A tryptophan on a surface loop lay at the center of the site, near a cysteine-bearing loop and several exposed hydrophobic side chains. The target was GPX3, a glutathione peroxidase-like peroxiredoxin from Candida albicans, and the binder was a three-helix minibinder of 65 residues. All structures and binding outcomes described here came from a prediction model, and none was measured.

Target sequence: MGNELLSTARIYTFKIPDAYNNVIDFDQFKNKVILIVNVASLCGFTPQYKELQLLYEKYHERGLEILGFPCNQFGNQEPLQEEEIVESCRRNFGVSFPIMKKTKVNIDCDGHESELYKYLKSEKPGEVGFKGVRWNFEKFIVNRKGEVVARFNSLITPLQLEGFIEQLLSE

Starting binder: DEELLEYAIWREFMRRIEAELAERGLTFQEHMRSLGPEERRRHNERMFRRFDREYPEIVEELRRQ

Here is the predicted structure of the unmutated complex.
């Protein structure tokens, strides 16, 4: 650890399939701000997709990346298959940011959990001693240096994050 | 293992909510679908506050098992 004054932060080591099974190498996100959000098609928070898309349209060319991780763990609100999820997001909300393969953001009864989400939660634990993601549309933000700098629960809308994102993009 | 305990905590919390809805003949999904956007937001805010309140009791309950 001490001899690895890493030029590469841990976040850039992940290789994760998108909804079409194309591997997304996180190394491509060096020097970008990354907004990572677990999503669900049937959730009451699905209007947040539109706000996420507005942020993506405004800031993507300035270095914002948004990754949506479909997850069925909260009230079974993401039952669709990945292709159907992508089509629904695009049709209903105009989503053009990457939708990833369906993901376990918390450990399940079989012991399965996304290594990415295990890492994100270790960097930004929850508040009440429960480290798990609590609901759909929780957000993690990674700065241009690859540091996980913030975590926001489902109630914080994407547009409420705009000022913070602007600040991180200006670094 | 602590991760499996966290799974069990969340599952027990949701079981309580689902049981209350089942007394009204509703699944969680049916209930949420019946609410408008602002009502869904308020519902989830109440759920977060409820989780914080019930979390210590749920932990104690599960550890006794």
């Amino acid at each position: 650890m001490g001899n690895e004054l890493l030029s590469t932060a841990r976040i850039y080591t992940f290789k994760i399939p998108d909804a079409y099974n194309n591997v997304i190498d996180f190394d491509q996100f060096k020097n970008k701000v990354i907004l990572i959000v677990n999503v669900a098609s049937l959730c009451g928070f699905t209007p947040q997709y539109k706000e996420l898309q507005l942020l993506y349209e405004k800031y993507h060319e300035r270095g914002l990346e948004i990754l949506g991780f479909p997850c069925n763990q909260f009230g079974n609100q993401e039952p669709l298959q990945e292709e159907e999820i992508v089509e629904s997001c695009r049709r209903n909300f105009g989503v053009s940011f990457p939708i990833m393969k369906k993901t376990k953001v918390n450990i399940d009864c079989d012991g399965h959990e996304s290594e990415l989400y295990k890492y994100l939660k270790s960097e930004k634990p929850g508040e009440v001693g429960f480290k798990g993601v609590r609901w759909n549309f929780e957000k993690f933000i990674v700065n241009r240096k690859g540091e996980v700098v913030a975590r926001f629960n489902s109630l914080i809308t994407p547009l409420q994050l705009e000022g913070f994102i602007e600040q991180l993009l200006s670094e | 293992d602590e991760e499996l305990l966290e799974y069990a905590i969340w599952r027990e919390f949701m079981r309580r909510i689902e049981a209350e809805l089942a007394e009204r003949g509703l699944t969680f999904q049916e209930h949420m679908r019946s609410l408008g956007p602002e009502e869904r937001r308020r519902h989830n805010e109440r759920m977060f506050r409820r989780f914080d309140r019930e979390y210590p009791e749920i932990v104690e309950e599960l550890r006794r098992q």

At the start, binder Trp10, Met14, Phe28, Met47 and Phe48 surrounded that tryptophan, target Trp135. Helix 1 also reached the target's Ile107–Cys109 loop, while helix 3 ran from target Phe45 past Leu155 to Arg134 and Phe130. Each variant was made from, and compared with, the best design so far, called the baseline.

The first variant, W10R in helix 1, scored about level with the baseline. The tryptophan had rested against target Phe74, Arg134 and Trp135, whereas the arginine lay along Asn106 and Phe130 and hydrogen-bonded to the Ile107 backbone. The new polar contact may have offset the lost aromatic packing. The starting design remained the baseline.

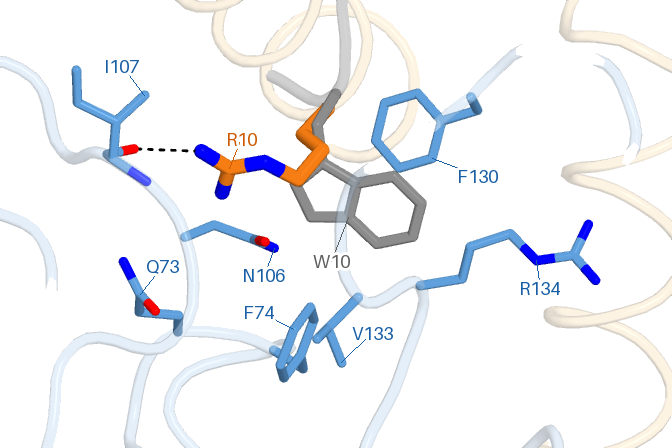
W10R is shown with the old side chain in gray, the new one in orange, and target residues including Phe74, Asn106, Ile107 and Phe130 in blue. The close-ups each come from a single predicted structure, whose polar contacts are dashed; the description keeps to bonds found in a majority of the models.

E3N+Y7V+Y55H was predicted to destabilize the complex greatly. Binder Glu3 had formed a salt bridge with target Lys118, Tyr7 had covered the target's Ile107–Cys109 loop, and Tyr55 had met target Phe130. The variant could not be placed reliably. Shrinking both tyrosines plausibly removed useful surface, but no single substitution could be blamed.

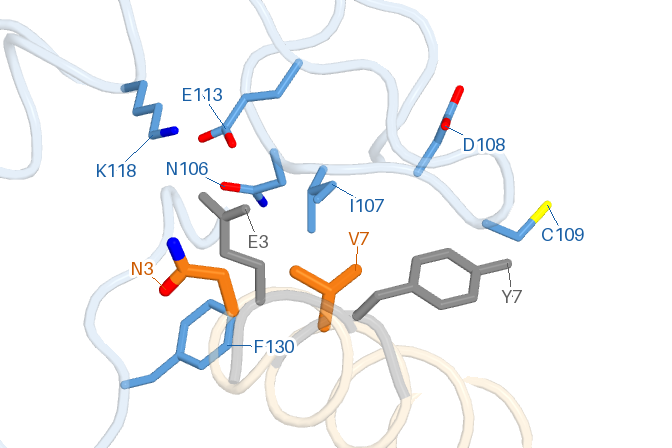
Y7V and E3N are shown near target Ile107, Asp108, Cys109, Glu113 and Lys118.

E45I, in helix 3, left predicted affinity essentially unchanged. The isoleucine kept the glutamate's contact with target Leu155 and added Phe45, while binder Met14 left target Trp135. A nonpolar side chain suited these neighbors chemically but brought no net benefit, and it was not kept.

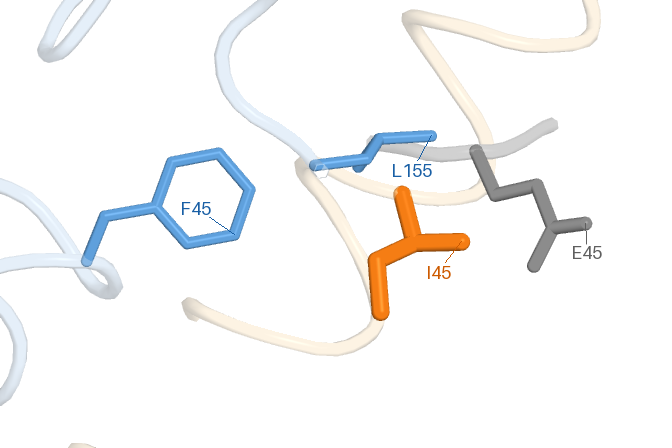
E45I is shown beside target Phe45 and Leu155.

With D52E, further along helix 3, predicted affinity decreased. Both acids formed a salt bridge with target Arg134, but the longer glutamate lost contact with Val128 and came close to the target's Glu127. Binder Phe48 also left target Trp135 and Ser154. Aspartate seemed the better length for reaching the positive charge while avoiding the negative one.

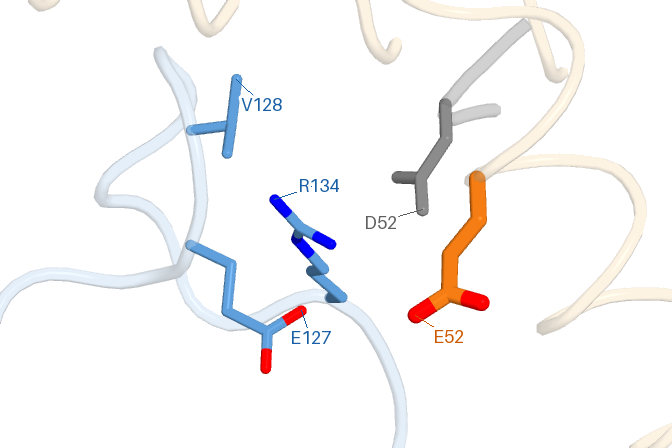
D52E is shown with target Glu127, Val128 and Arg134.

Y7I+R40L+D52E scored far below the baseline. Besides repeating the longer acid, it replaced the tyrosine on the target's Ile107–Cys109 loop and the helix 3 arginine against target Gly44. No dependable binding mode emerged, so the loss could not be traced to particular contacts.

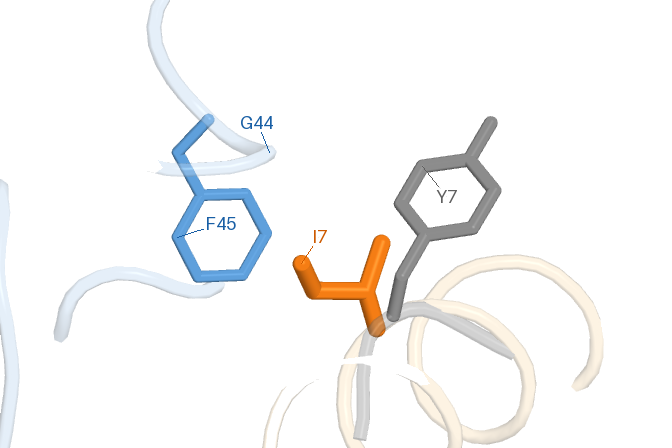
Y7I is shown near target Gly44 and Phe45, with the old binder superimposed on the new pose.

Y55V, late in helix 3, gave a slight predicted loss. The valine touched target Val128 in place of Phe130, and binder Trp10 and Met14 both came away from target Trp135. A short, branched side chain probably could not span the distance to the phenylalanine ring.

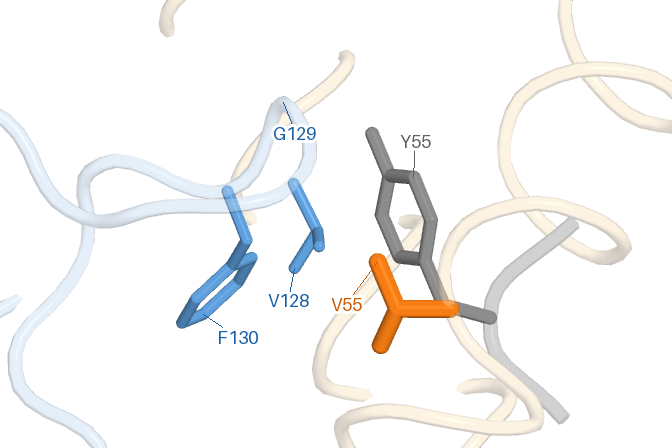
Y55V is shown beside target Val128, Gly129 and Phe130.

F28T+M32S+Y55Q was predicted to destabilize the complex. In helix 2, Phe28 had lain against target Gly75 and Trp135, and Met32 had grazed target Gln77, while Tyr55 had met target Phe130. Smaller polar residues presumably buried less hydrophobic surface, although the variant's placement was too uncertain to confirm this.

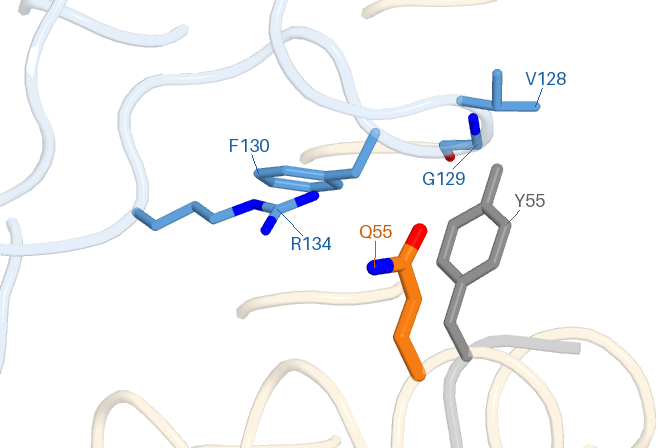
Y55Q is shown with target Val128, Gly129, Phe130 and Arg134.

Y55L produced neither a predicted gain nor a loss, and the baseline stood. Unlike valine, leucine preserved the contact with target Phe130, although binder Trp10, Met14 and Phe28 drew away from target Trp135. The comparison suggested that hydrophobic reach mattered more here than the tyrosine's ring or hydroxyl.

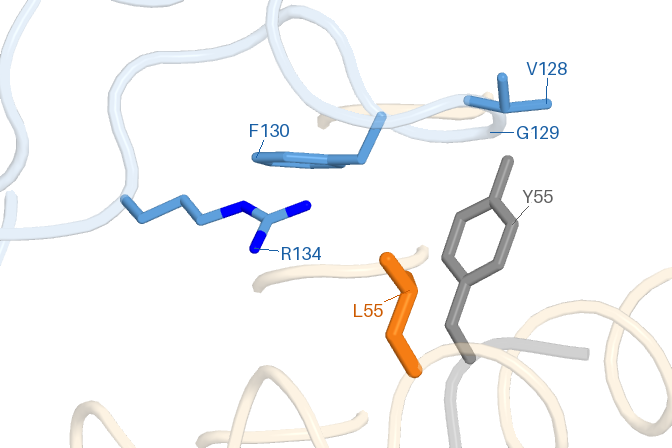
Y55L is shown against the target's Val128–Phe130 stretch and Arg134.

For W10E+R40N+Y55R, predicted affinity decreased sharply. Charges replaced the aromatic groups that had met target Phe74, Trp135 and Phe130, and the binder side chain beside target Gly44 was shortened. Burying charges against nonpolar surfaces is costly, which may explain the result, but there was no trustworthy pose to inspect.

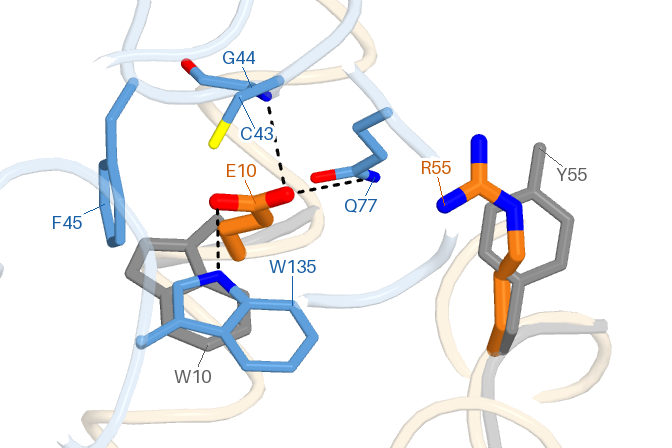
W10E and Y55R are shown with target Cys43, Phe45, Gln77 and Trp135, with the old binder overlaid on the new pose.

I58L, toward the end of helix 3, scored on a par with the baseline and was not retained. Neither side chain made lasting contact with the target. Some contacts shifted elsewhere, but a conservative exchange outside the interface had little obvious means of changing the outcome.

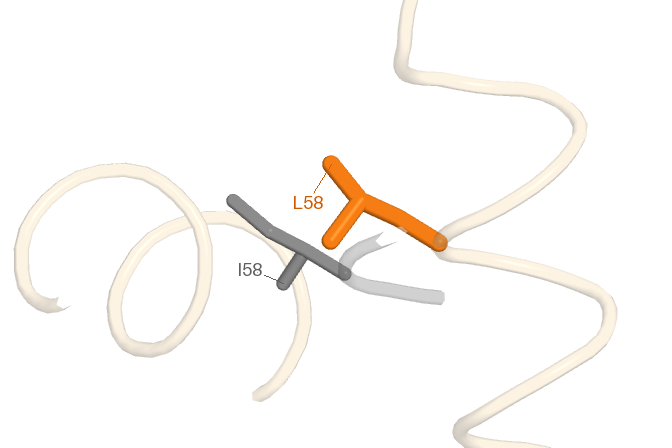
I58L is shown with no target residue near enough to draw.

R41Q+N44D+P56R, all in helix 3, was predicted to stabilize the complex and became the new baseline. Binder Asn44 had simply leaned on target Phe45. Asp44 nestled against target Cys43, Gly44 and Phe45, hydrogen-bonding to the Gly44 backbone and to Gln77 and Trp135. Backbone, amide and indole NH groups all donate hydrogen bonds, so a carboxylate, which accepts them through both oxygens, was a natural match.

Meanwhile, binder position 41 moved from target Phe45 to Gly44, and Arg56 formed a salt bridge with target Glu127 where proline had made no steady contact. The aspartate offered the most persuasive explanation, but this variant did not separate the three contributions.

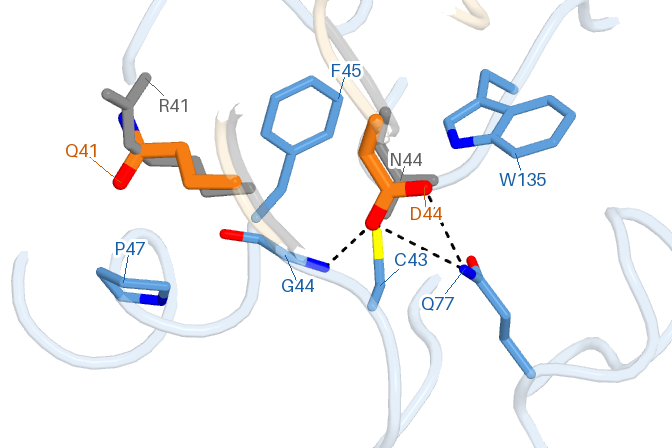
N44D and R41Q are shown with target Cys43, Gly44, Phe45, Gln77 and Trp135, with the old binder superimposed on the new pose.

Y55E scored below this new baseline. The tyrosine had lain against target Glu127 and Phe130. The glutamate touched Val128 and Phe130, hydrogen-bonded to the Phe130 backbone and formed a salt bridge with target Arg134. Added polar contacts need not help: these may not have repaid the cost of stripping water from a charge. Binder Glu2 also lost its salt bridge with target Lys131.

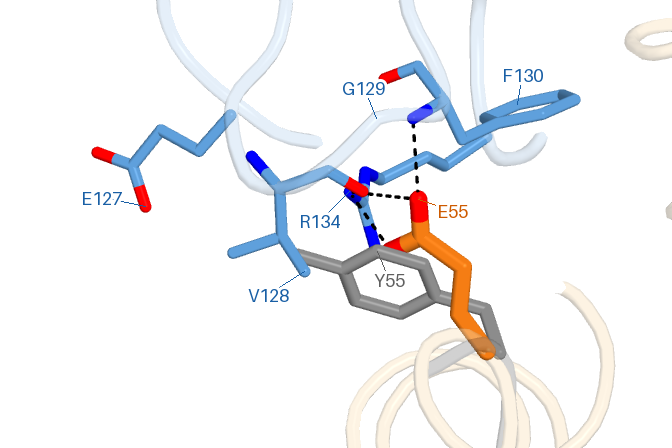
Y55E is shown among target Glu127, Val128, Phe130 and Arg134.

E3D+W10R+R46E brought a large predicted gain, and all three substitutions were carried forward. Binder Trp10, by now touching only target Phe74, gave way to an arginine that again met Asn106 and Phe130 and hydrogen-bonded to the Ile107 backbone. Binder Asp3 stayed on target Ile107, losing both the Lys118 salt bridge and, in this model, the unfavorable approach to Glu113. Position 46, in helix 3, had no steady target contact before or after.

W10R alone had been neutral in the starting design, so context appeared to matter. Perhaps the tryptophan now had less packing to give up, or perhaps the accompanying substitutions supplied the gain.

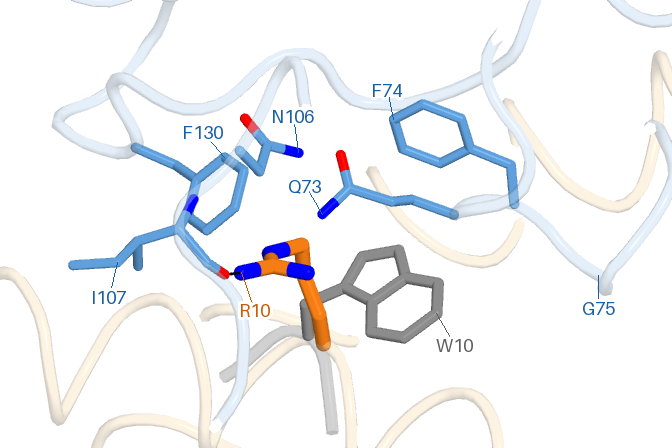
W10R is shown with target Phe74, Asn106, Ile107 and Phe130.

Q29E+D44G+R56P was predicted to destabilize the complex severely. Binder Gly44 only brushed target Phe45, and the aspartate's hydrogen bonds were gone. In helix 2, Gln29 had bonded to the backbone of target Gly75 and Asn76, whereas Glu29 rested on target Leu42. Binder Arg56 had only grazed target Val128 in this baseline, and proline made no lasting contact. The lost hydrogen bonds were a likely cause, though the effects were entangled.

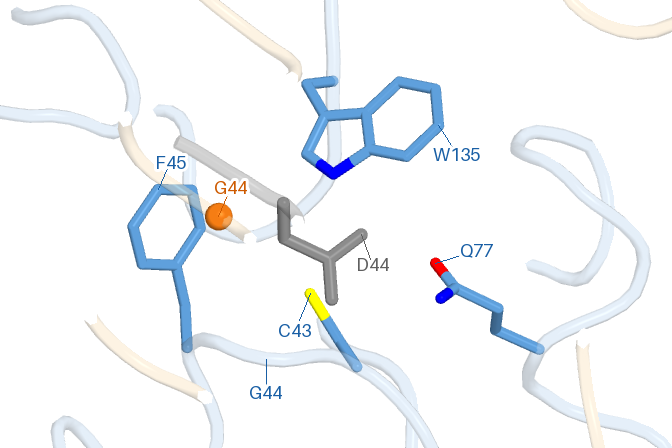
D44G is shown with target Cys43, Gly44, Phe45, Gln77 and Trp135.

With M32E, in helix 2, predicted affinity increased, and the variant became the baseline. Methionine had made only glancing contact with target Leu42 and Gln77, whereas glutamate hydrogen-bonded to Gln77. Binder Arg40 also settled against target Cys43 and Gly44. This substitution could be credited on its own, and it probably helped by giving the target's amide an acceptor in place of a loosely fitting nonpolar group.

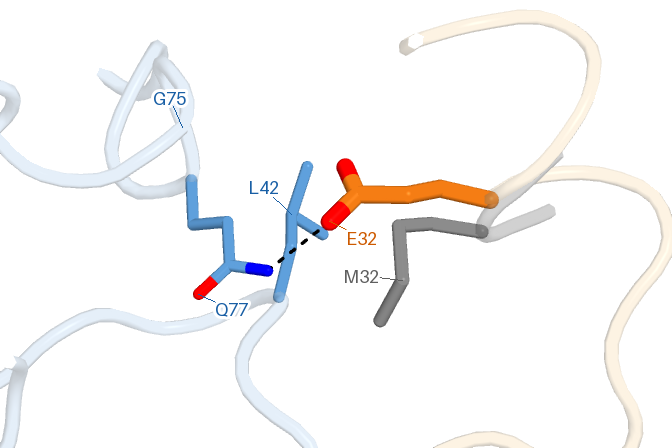
M32E is shown near target Leu42, Gly75 and Gln77.

I9T+R10Q+D44G gave a predicted loss. In helix 1, Thr9 kept the isoleucine's contact with target Phe130, but Gln10 turned to target Phe74, giving up Asn106, Phe130 and the Ile107 backbone. Glycine at binder position 44 again erased the hydrogen-bond network. Both variants containing D44G thus scored below their baselines, which supported a role for the aspartate without isolating it.

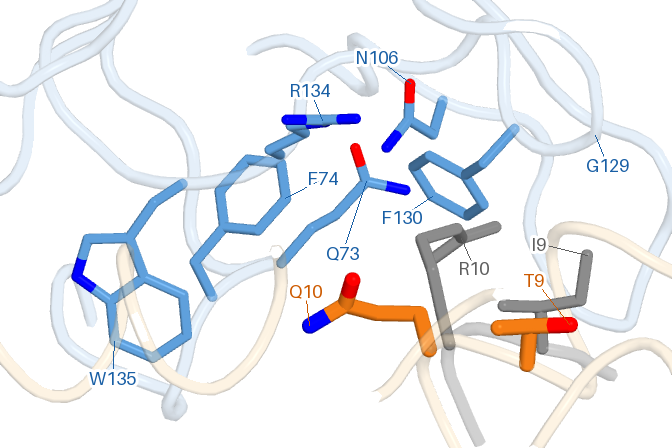
R10Q and I9T are shown with target Phe74, Asn106, Phe130 and Trp135.

The best design overall was the M32E variant, which carried E3D+W10R+M32E+R41Q+N44D+R46E+P56R relative to the start. It scored far above the starting binder, and its interface was predicted with confidence.

Final binder: DEDLLEYAIRREFMRRIEAELAERGLTFQEHERSLGPEERQRHDEEMFRRFDREYREIVEELRRQ

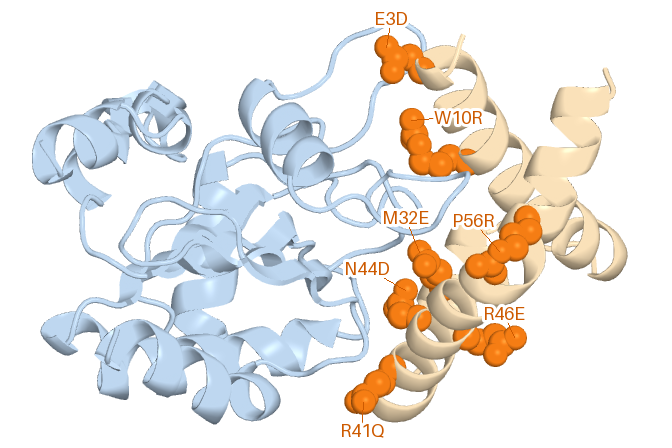
The whole final complex is shown with the target in pale blue, the binder in pale orange, and side chains that differ from the start as orange spheres.

Taken together, the predictions favored a binder with well-placed polar groups beside a hydrophobic face. They preferred an aspartate at binder position 44, facing the donors of target Gly44, Gln77 and Trp135, and a glutamate at 32, also bonding to Gln77. The best designs had an arginine at 10 reaching the target's Ile107 backbone and another at 56 that intermittently paired with target Glu127, although both improved the design only in combination with other substitutions. At 52, aspartate was preferred to glutamate as the partner of target Arg134.

The hydrophobic face placed binder Met47 and Phe48 on target Trp135, and Phe51 on target Phe130 and Arg134, though these positions were never varied. Position 55 fared best with a large, uncharged side chain, tyrosine or leucine, that reached target Phe130. The predictions argued against a short or acidic residue at 55 and a longer acid at 52. More tentatively, because the substitutions came in groups, they also disfavored glycine at 44, glutamate or glutamine at 10, and the removal of the aromatic rings at 7 and 28.